Biochemist: The target is the sulfur relay protein TusC/DsrF from Halotalea alkalilenta.

Target sequence: MPDTPVSLLIVVRHAPHGTSWLREALDLALVGATFGCEVALHFCDEGVMALVEGQGAGALGQKGTAPTLDVLALYDIERLYVDEASLSERGLDTEALAHEVEFAELAELVREYDRVFTF

Starting minibinder: SVEEFYEKFEEAFGSSSISELREFFRENLPEFLEENGLSEYSKRMLAFATEVFDEVDSKEGVLTFVRAFYIVIDILLNQ

Structural biologist: All structures and binding effects here are computed predictions, not experimental measurements.

Biochemist: Is the binder variant Phe48Leu + Ala68Leu + Val72Ile predicted to improve on the starting design?

Structural biologist: Yes, and it becomes the template. In helix 4, Ile72 keeps valine's contacts with the target's Val31, Gly32 and Phe35 and also reaches Leu28, plausibly filling that hydrophobic surface better. Leu68 trades target Val31 for Glu24, while Leu48 in helix 3 covers target Leu30, Val31 and Tyr75 as phenylalanine did. Binder Tyr41 and Thr64 lose hydrogen bonds, and no mutation can be credited alone.

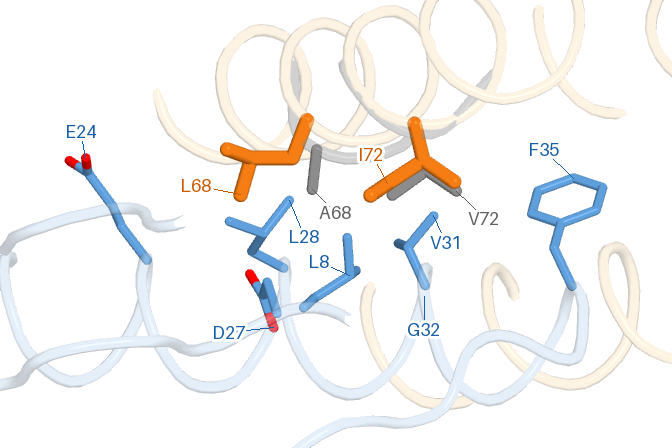
Val72Ile and Ala68Leu near target Leu28, Val31 and Phe35, with old side chains gray, new ones orange and target residues blue. Only one of the repeated predictions is pictured each time, with dashes for its possible hydrogen bonds; the text counts only contacts that most of the models share.

Biochemist: Is Leu48Ile + Leu68Phe + Ile72Thr likely to hurt the interaction?

Structural biologist: Yes, badly, and no reliable complex is predicted. Threonine puts a hydroxyl where Ile72 met hydrophobic target residues, phenylalanine adds bulk near target Leu28, and isoleucine changes the branching at 48. Any of these could be responsible.

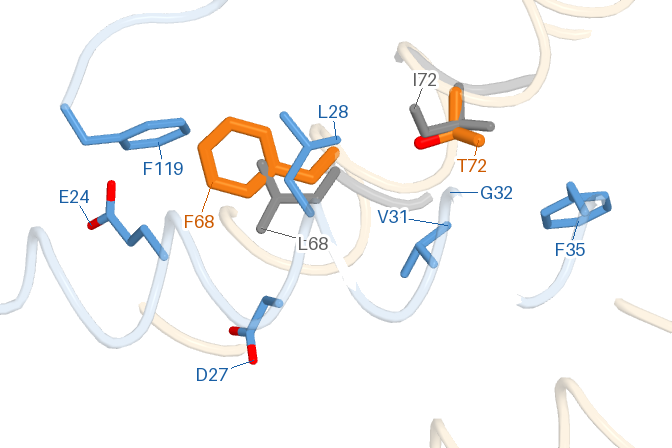
Leu68Phe and Ile72Thr near target Leu28, Val31 and Phe35.

Biochemist: What is the net effect of Met45His + Leu48Tyr + Ile73Val?

Structural biologist: A large predicted loss, with no dependable placement of the binder. In the template, Met45 lies against target Thr34 and Phe35, Leu48 against Leu30 and Val31, and Ile73 against Phe35. Stiffer, more polar rings at 45 and 48 may suit that greasy surface poorly.

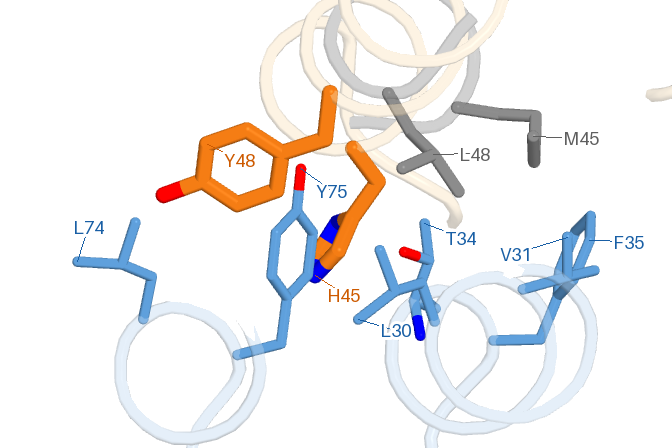
Met45His and Leu48Tyr laid onto the template's pose, near target Leu30, Val31, Thr34 and Phe35.

Biochemist: Rank Glu55Lys + Ile73Asp against the template.

Structural biologist: The template is predicted to bind far more strongly, and the variant's position is uncertain. Lysine replaces helix 3's salt bridge to target Arg23 with a like charge, while aspartate puts a carboxylate where isoleucine met target Phe35. Both look costly.

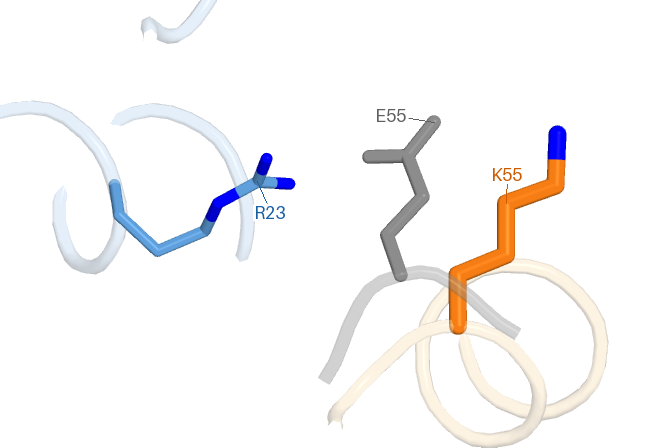
Glu55Lys laid onto the template's pose, near target Arg23.

Biochemist: Does binding rise after Val52Arg + Glu55Gln + Thr64Ser?

Structural biologist: Yes, predicted binding rises, and this is the new template. Val52 in helix 3 only grazed target Asp27, whereas arginine forms a salt bridge with it and rests against Leu30. That may outweigh its closeness to the target's positive Arg23 and the salt bridge lost with Glu55. Gln55 only brushes Arg23, and Ser64 loosens threonine's contact with target Glu24.

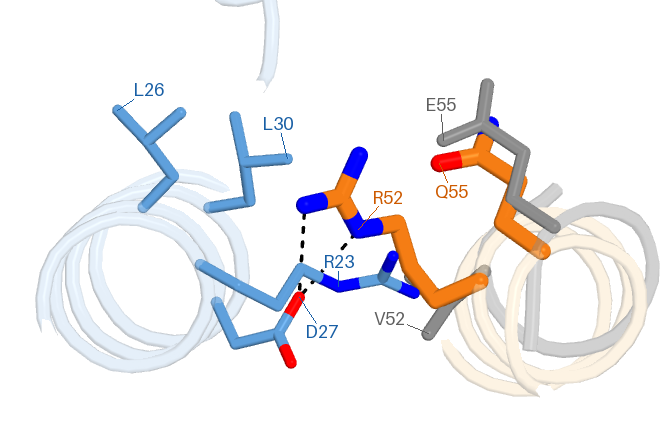
Val52Arg and Glu55Gln near target Arg23, Asp27 and Leu30.

Biochemist: Does Arg44Met + Ser64Ala + Ile71Leu help or harm?

Structural biologist: It harms predicted binding greatly, leaving no trustworthy pose. Arg44 and Ser64 had only glancing contacts, with target Thr34 and Glu24, while Ile71 in helix 4 met Phe117 on a target strand. Those contacts don't explain so large a loss.

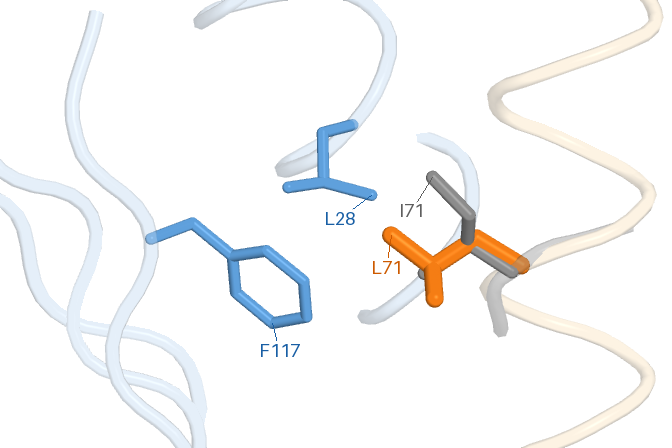
Ile71Leu laid onto the template's pose, near target Leu28 and Phe117.

Biochemist: Is Ile72Val + Ile75Val + Gln79Asn an improvement?

Structural biologist: No, it is a predicted step backward. Each side chain shortens: Val72 loses target Leu28, Val75 in helix 4 keeps Arg115 but loses Val6 and Phe117, and the terminal Asn79 gives up Pro2 and only skims Val6. Binder Tyr41 regains its hydrogen bond, apparently without offsetting the thinner packing.

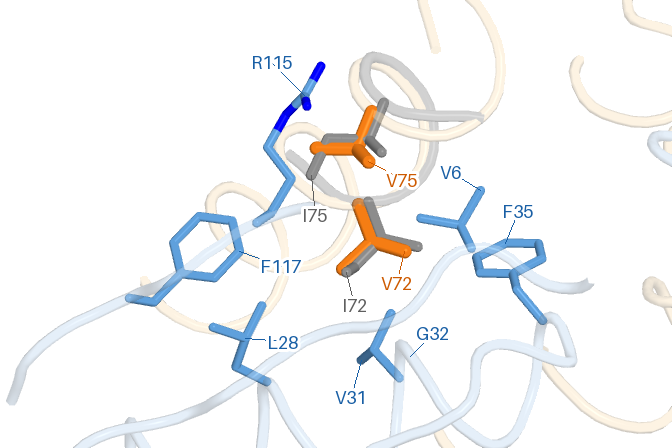
Ile72Val and Ile75Val near target Val6, Leu28, Arg115 and Phe117.

Biochemist: Is Leu68Ala + Ile73Val likely to hurt?

Structural biologist: No, it should actually help, and it becomes the template. Restoring Ala68 gives up target Glu24 and Phe119, keeps Leu28 and adds Asp27, while Val73 still touches Phe35. Binder Tyr41 now hydrogen-bonds to the backbone of target Phe35, Ser64 bonds to Asp27, and Ile71 recovers Leu28, so the binder may seat better. Val73 therefore seems an unlikely cause of the loss with Met45His + Leu48Tyr.

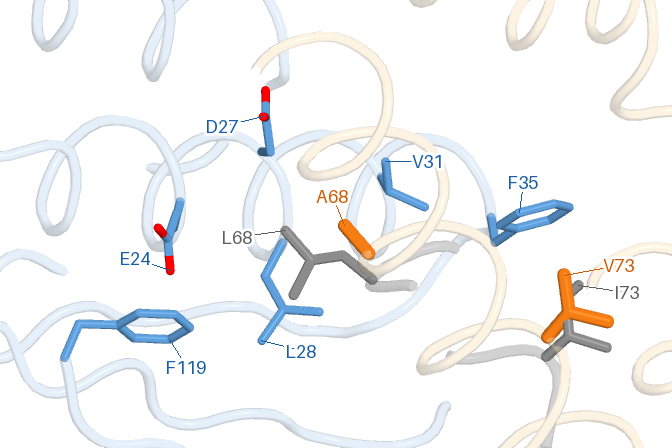
Leu68Ala and Ile73Val near target Asp27, Leu28 and Phe35.

Biochemist: What is the net effect of Ser19Glu + Ile75Val?

Structural biologist: Essentially none is predicted, so the template stays. Position 19 in helix 2 makes no lasting target contact with either residue. Val75 again keeps target Arg115 and loses Val6 and Phe117, while binder Phe65 gains a backbone hydrogen bond to Asp27. Isoleucine's extra reach seems dispensable here.

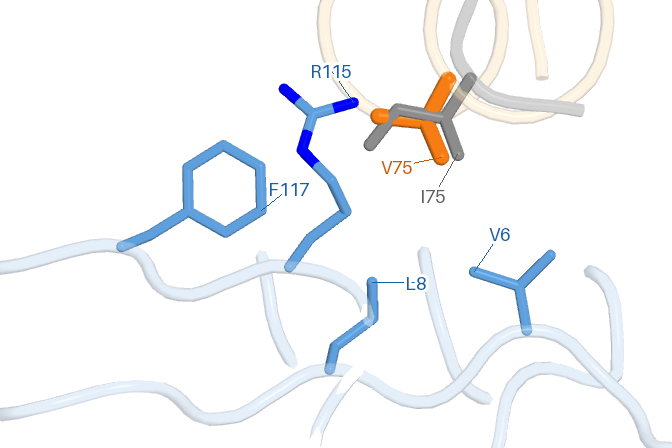
Ile75Val near target Val6, Arg115 and Phe117.

Biochemist: Which binds more strongly, Ser42Glu + Ile75Val or the template?

Structural biologist: The template, by a wide predicted margin. Val75 loses target Phe117, and binder Arg52 and Val56 lose their backbone hydrogen bond and packing, respectively, with target Arg23. Since Val75 was just tolerated, suspicion falls on Glu42 in helix 3. Neither serine nor glutamate there holds a target contact, so any effect is presumably indirect.

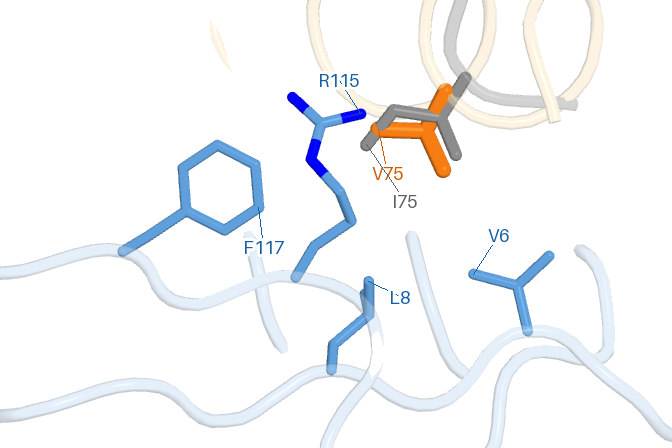
Ile75Val beside target Val6, Leu8, Arg115 and Phe117.

Biochemist: Does binding rise after Arg52Trp + Ile72Leu?

Structural biologist: No, it falls sharply in the prediction. Trp52 hydrogen-bonds to target Asp27 and touches Leu30 and Pro67, but loses the salt bridge and the backbone bond to Arg23. Leu72 meets the same target residues as isoleucine. The missing charge pair is the more visible explanation, though leucine's shape could matter too.

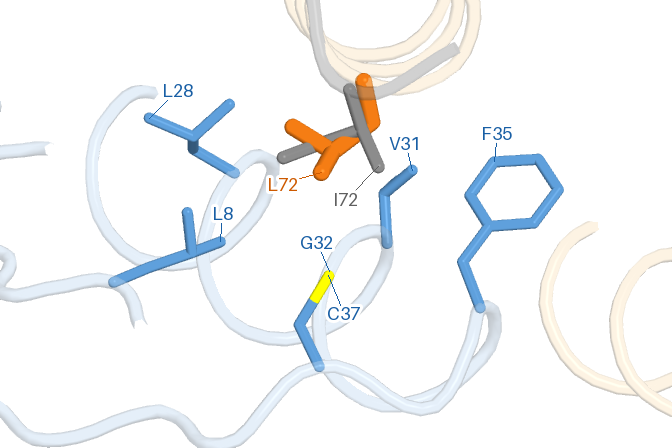
Ile72Leu near target Leu28, Val31, Gly32 and Phe35.

Biochemist: Does Tyr41Asp + Ser42Glu + Ile75Val help or harm?

Structural biologist: It harms predicted binding severely, and the binder shifts. In helix 3, Asp41 loses both tyrosine's ring contact and its hydrogen bond with target Phe35, leaving Glu42 against that nonpolar ring. Val75 loses target Val6, and binder Leu33 and Leu48 lose hydrophobic contacts. Acids probably suit this patch poorly, although Glu42 already accompanied a large loss without Asp41.

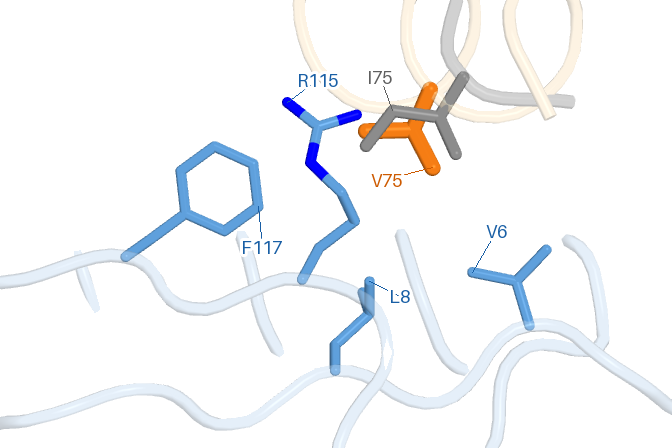
Ile75Val with target Val6, Arg115 and Phe117.

Biochemist: Is Leu48Phe + Arg52Ala + Ile72Thr an improvement?

Structural biologist: No, it is a large predicted step backward. Phe48 keeps leucine's partners, but Ala52 loses arginine's hold on target Arg23, Asp27 and Leu30, and Thr72 loses Leu28 and Gly32. Both the charge pair and the hydrophobic center suffer, so I can't divide the blame.

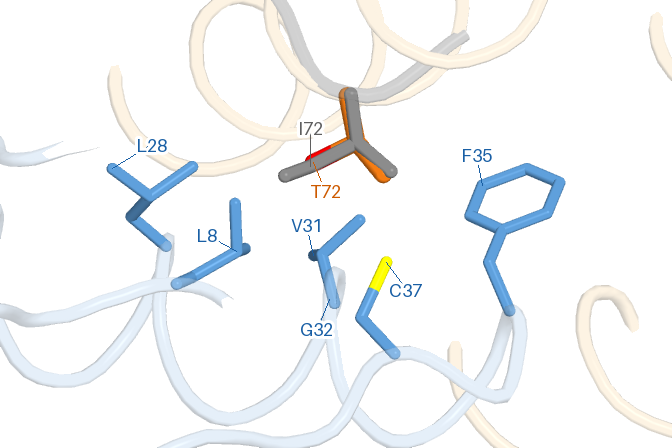
Ile72Thr near target Leu28, Val31, Gly32 and Phe35.

Biochemist: Is Glu51Ala + Ile72Val + Ile75Val likely to hurt?

Structural biologist: No, the predicted interaction stays about the same, and the template stands. Ala51 drops helix 3's hydrogen bond to target Tyr75, Val72 loses Leu28, and Val75 loses Val6 and Phe117, though binder Leu76 picks up Val6. Both valines are tolerated here, so their earlier loss may reflect Gln79Asn or the different template.

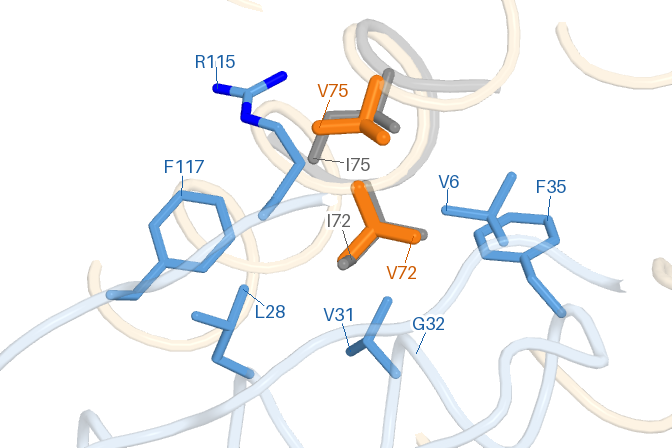
Ile72Val and Ile75Val near target Val6, Leu28, Phe35 and Phe117.

Biochemist: What is the net effect of Glu51Tyr + Ala68Lys?

Structural biologist: No net change is predicted, so neither is kept. Tyr51 swaps the hydrogen bond to target Tyr75 for contact with Val71. Lys68 keeps alanine's partners, reaches target Phe119 and forms a salt bridge with Glu24. Meanwhile binder Arg52 and Val56 lose contacts around target Arg23 and Leu30, perhaps canceling the gain.

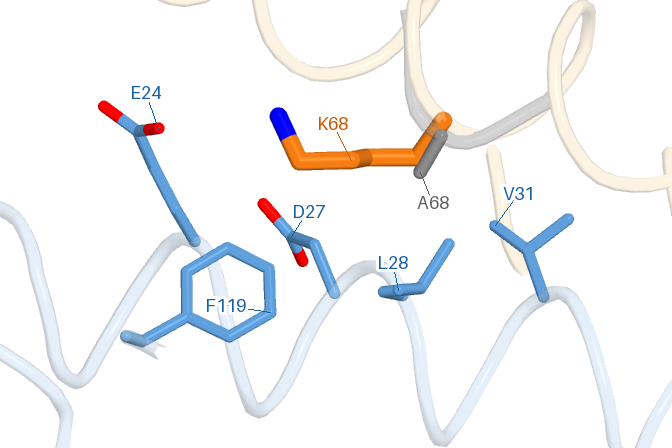
Ala68Lys near target Glu24, Asp27, Leu28 and Phe119.

Biochemist: Rank Tyr41Trp + Ile71Lys against the template.

Structural biologist: The template is expected to bind much more strongly. The binder moves, and Trp41 lies against target Arg115 instead of Phe35. Lys71 abandons target Leu28 and Phe117 for a salt bridge with Asp27, and binder Arg52 loses contacts. A charge at this hydrophobic position may favor a different, poorer arrangement.

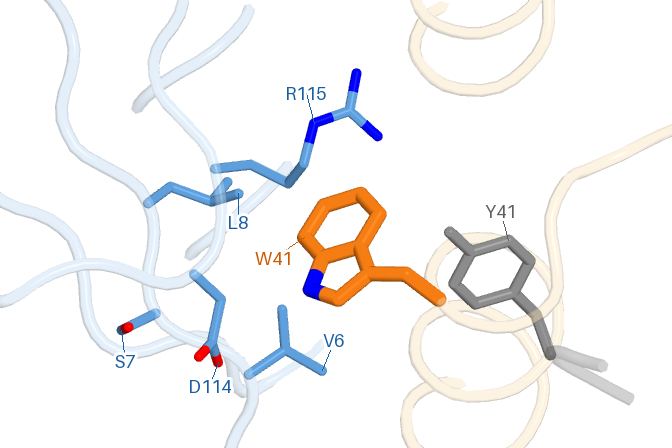
Tyr41Trp, with the old binder laid onto the new pose, near target Val6, Asp114 and Arg115.

Biochemist: Does binding rise after Met45Glu + Ile71Leu + Ile75Pro?

Structural biologist: No, predicted binding falls steeply, and no convincing complex emerges. Glutamate brings charge where methionine covered target Val31, Thr34 and Phe35. Proline probably distorts helix 4 where it faces target Arg115 and Phe117. Leu71 again appears in a large loss, but never alone.

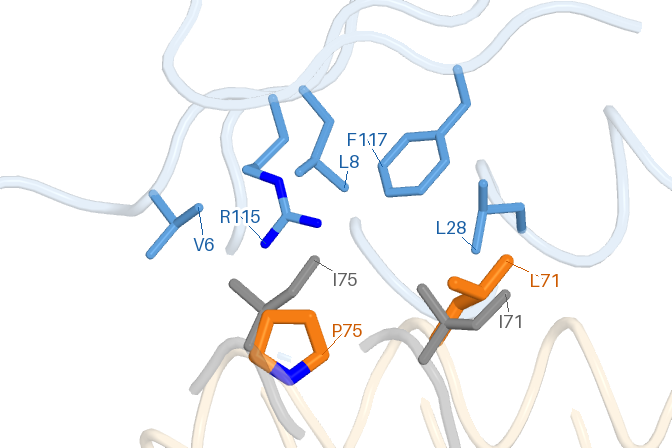
Ile75Pro and Ile71Leu laid onto the template's pose, near target Leu28, Arg115 and Phe117.

Biochemist: Does Tyr41Trp + Arg44Lys + Leu76Ile help or harm?

Structural biologist: Neither, in the prediction, so the template stays. Trp41 loses tyrosine's hydrogen bond but lies against target Thr34 and Phe35. Lys44 grazes Thr34 much as arginine did, and Ile76 loses leucine's contact with Phe35. Tryptophan's acceptability here points to Lys71 as the likelier problem in their shared variant.

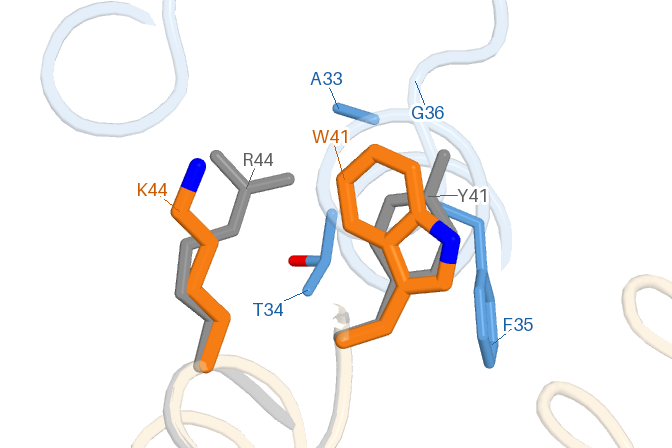
Tyr41Trp and Arg44Lys near target Thr34 and Phe35.

Biochemist: Which design is best overall?

Structural biologist: The template carrying Phe48Leu + Val52Arg + Glu55Gln + Thr64Ser + Val72Ile + Ile73Val. It is predicted to bind far better than the start, with a confidently modeled interface.

Final sequence: SVEEFYEKFEEAFGSSSISELREFFRENLPEFLEENGLSEYSKRMLALATERFDQVDSKEGVLSFVRAFYIIVDILLNQ

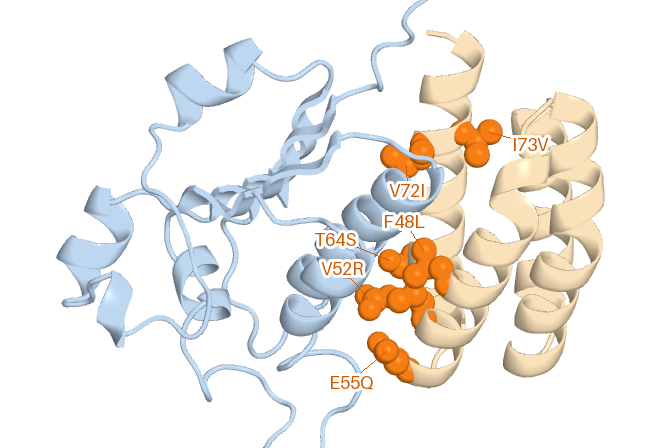
The whole final complex, with the target pale blue, the binder pale orange and side chains that differ from the start as orange spheres.

Biochemist: What does this target want from a binder?

Structural biologist: The predictions favor hydrophobic cover, mainly from helices 3 and 4, over target Leu28, Leu30, Val31 and Phe35. That means binder Met45, Leu48, Ile71 and Ile72, supported by Leu33, Phe65, Phe69, Val73 and an aromatic ring at 41. Binder Ile75 extends the cover toward target Phe117, and valine can serve at 72 and 75.

At the polar edge, they favor binder Arg52 paired with target Asp27, alongside Ser64 bonding to Asp27 and Gln55 to Arg23. Alanine suffices at binder position 68, and 19 and 51 appear permissive.

They argue against replacing binder Arg52, putting charged or polar residues at 45, 71, 72 or 73, acids at 41 or 42, and proline in helix 4. Because the mutations always came in groups, each of these preferences is an inference.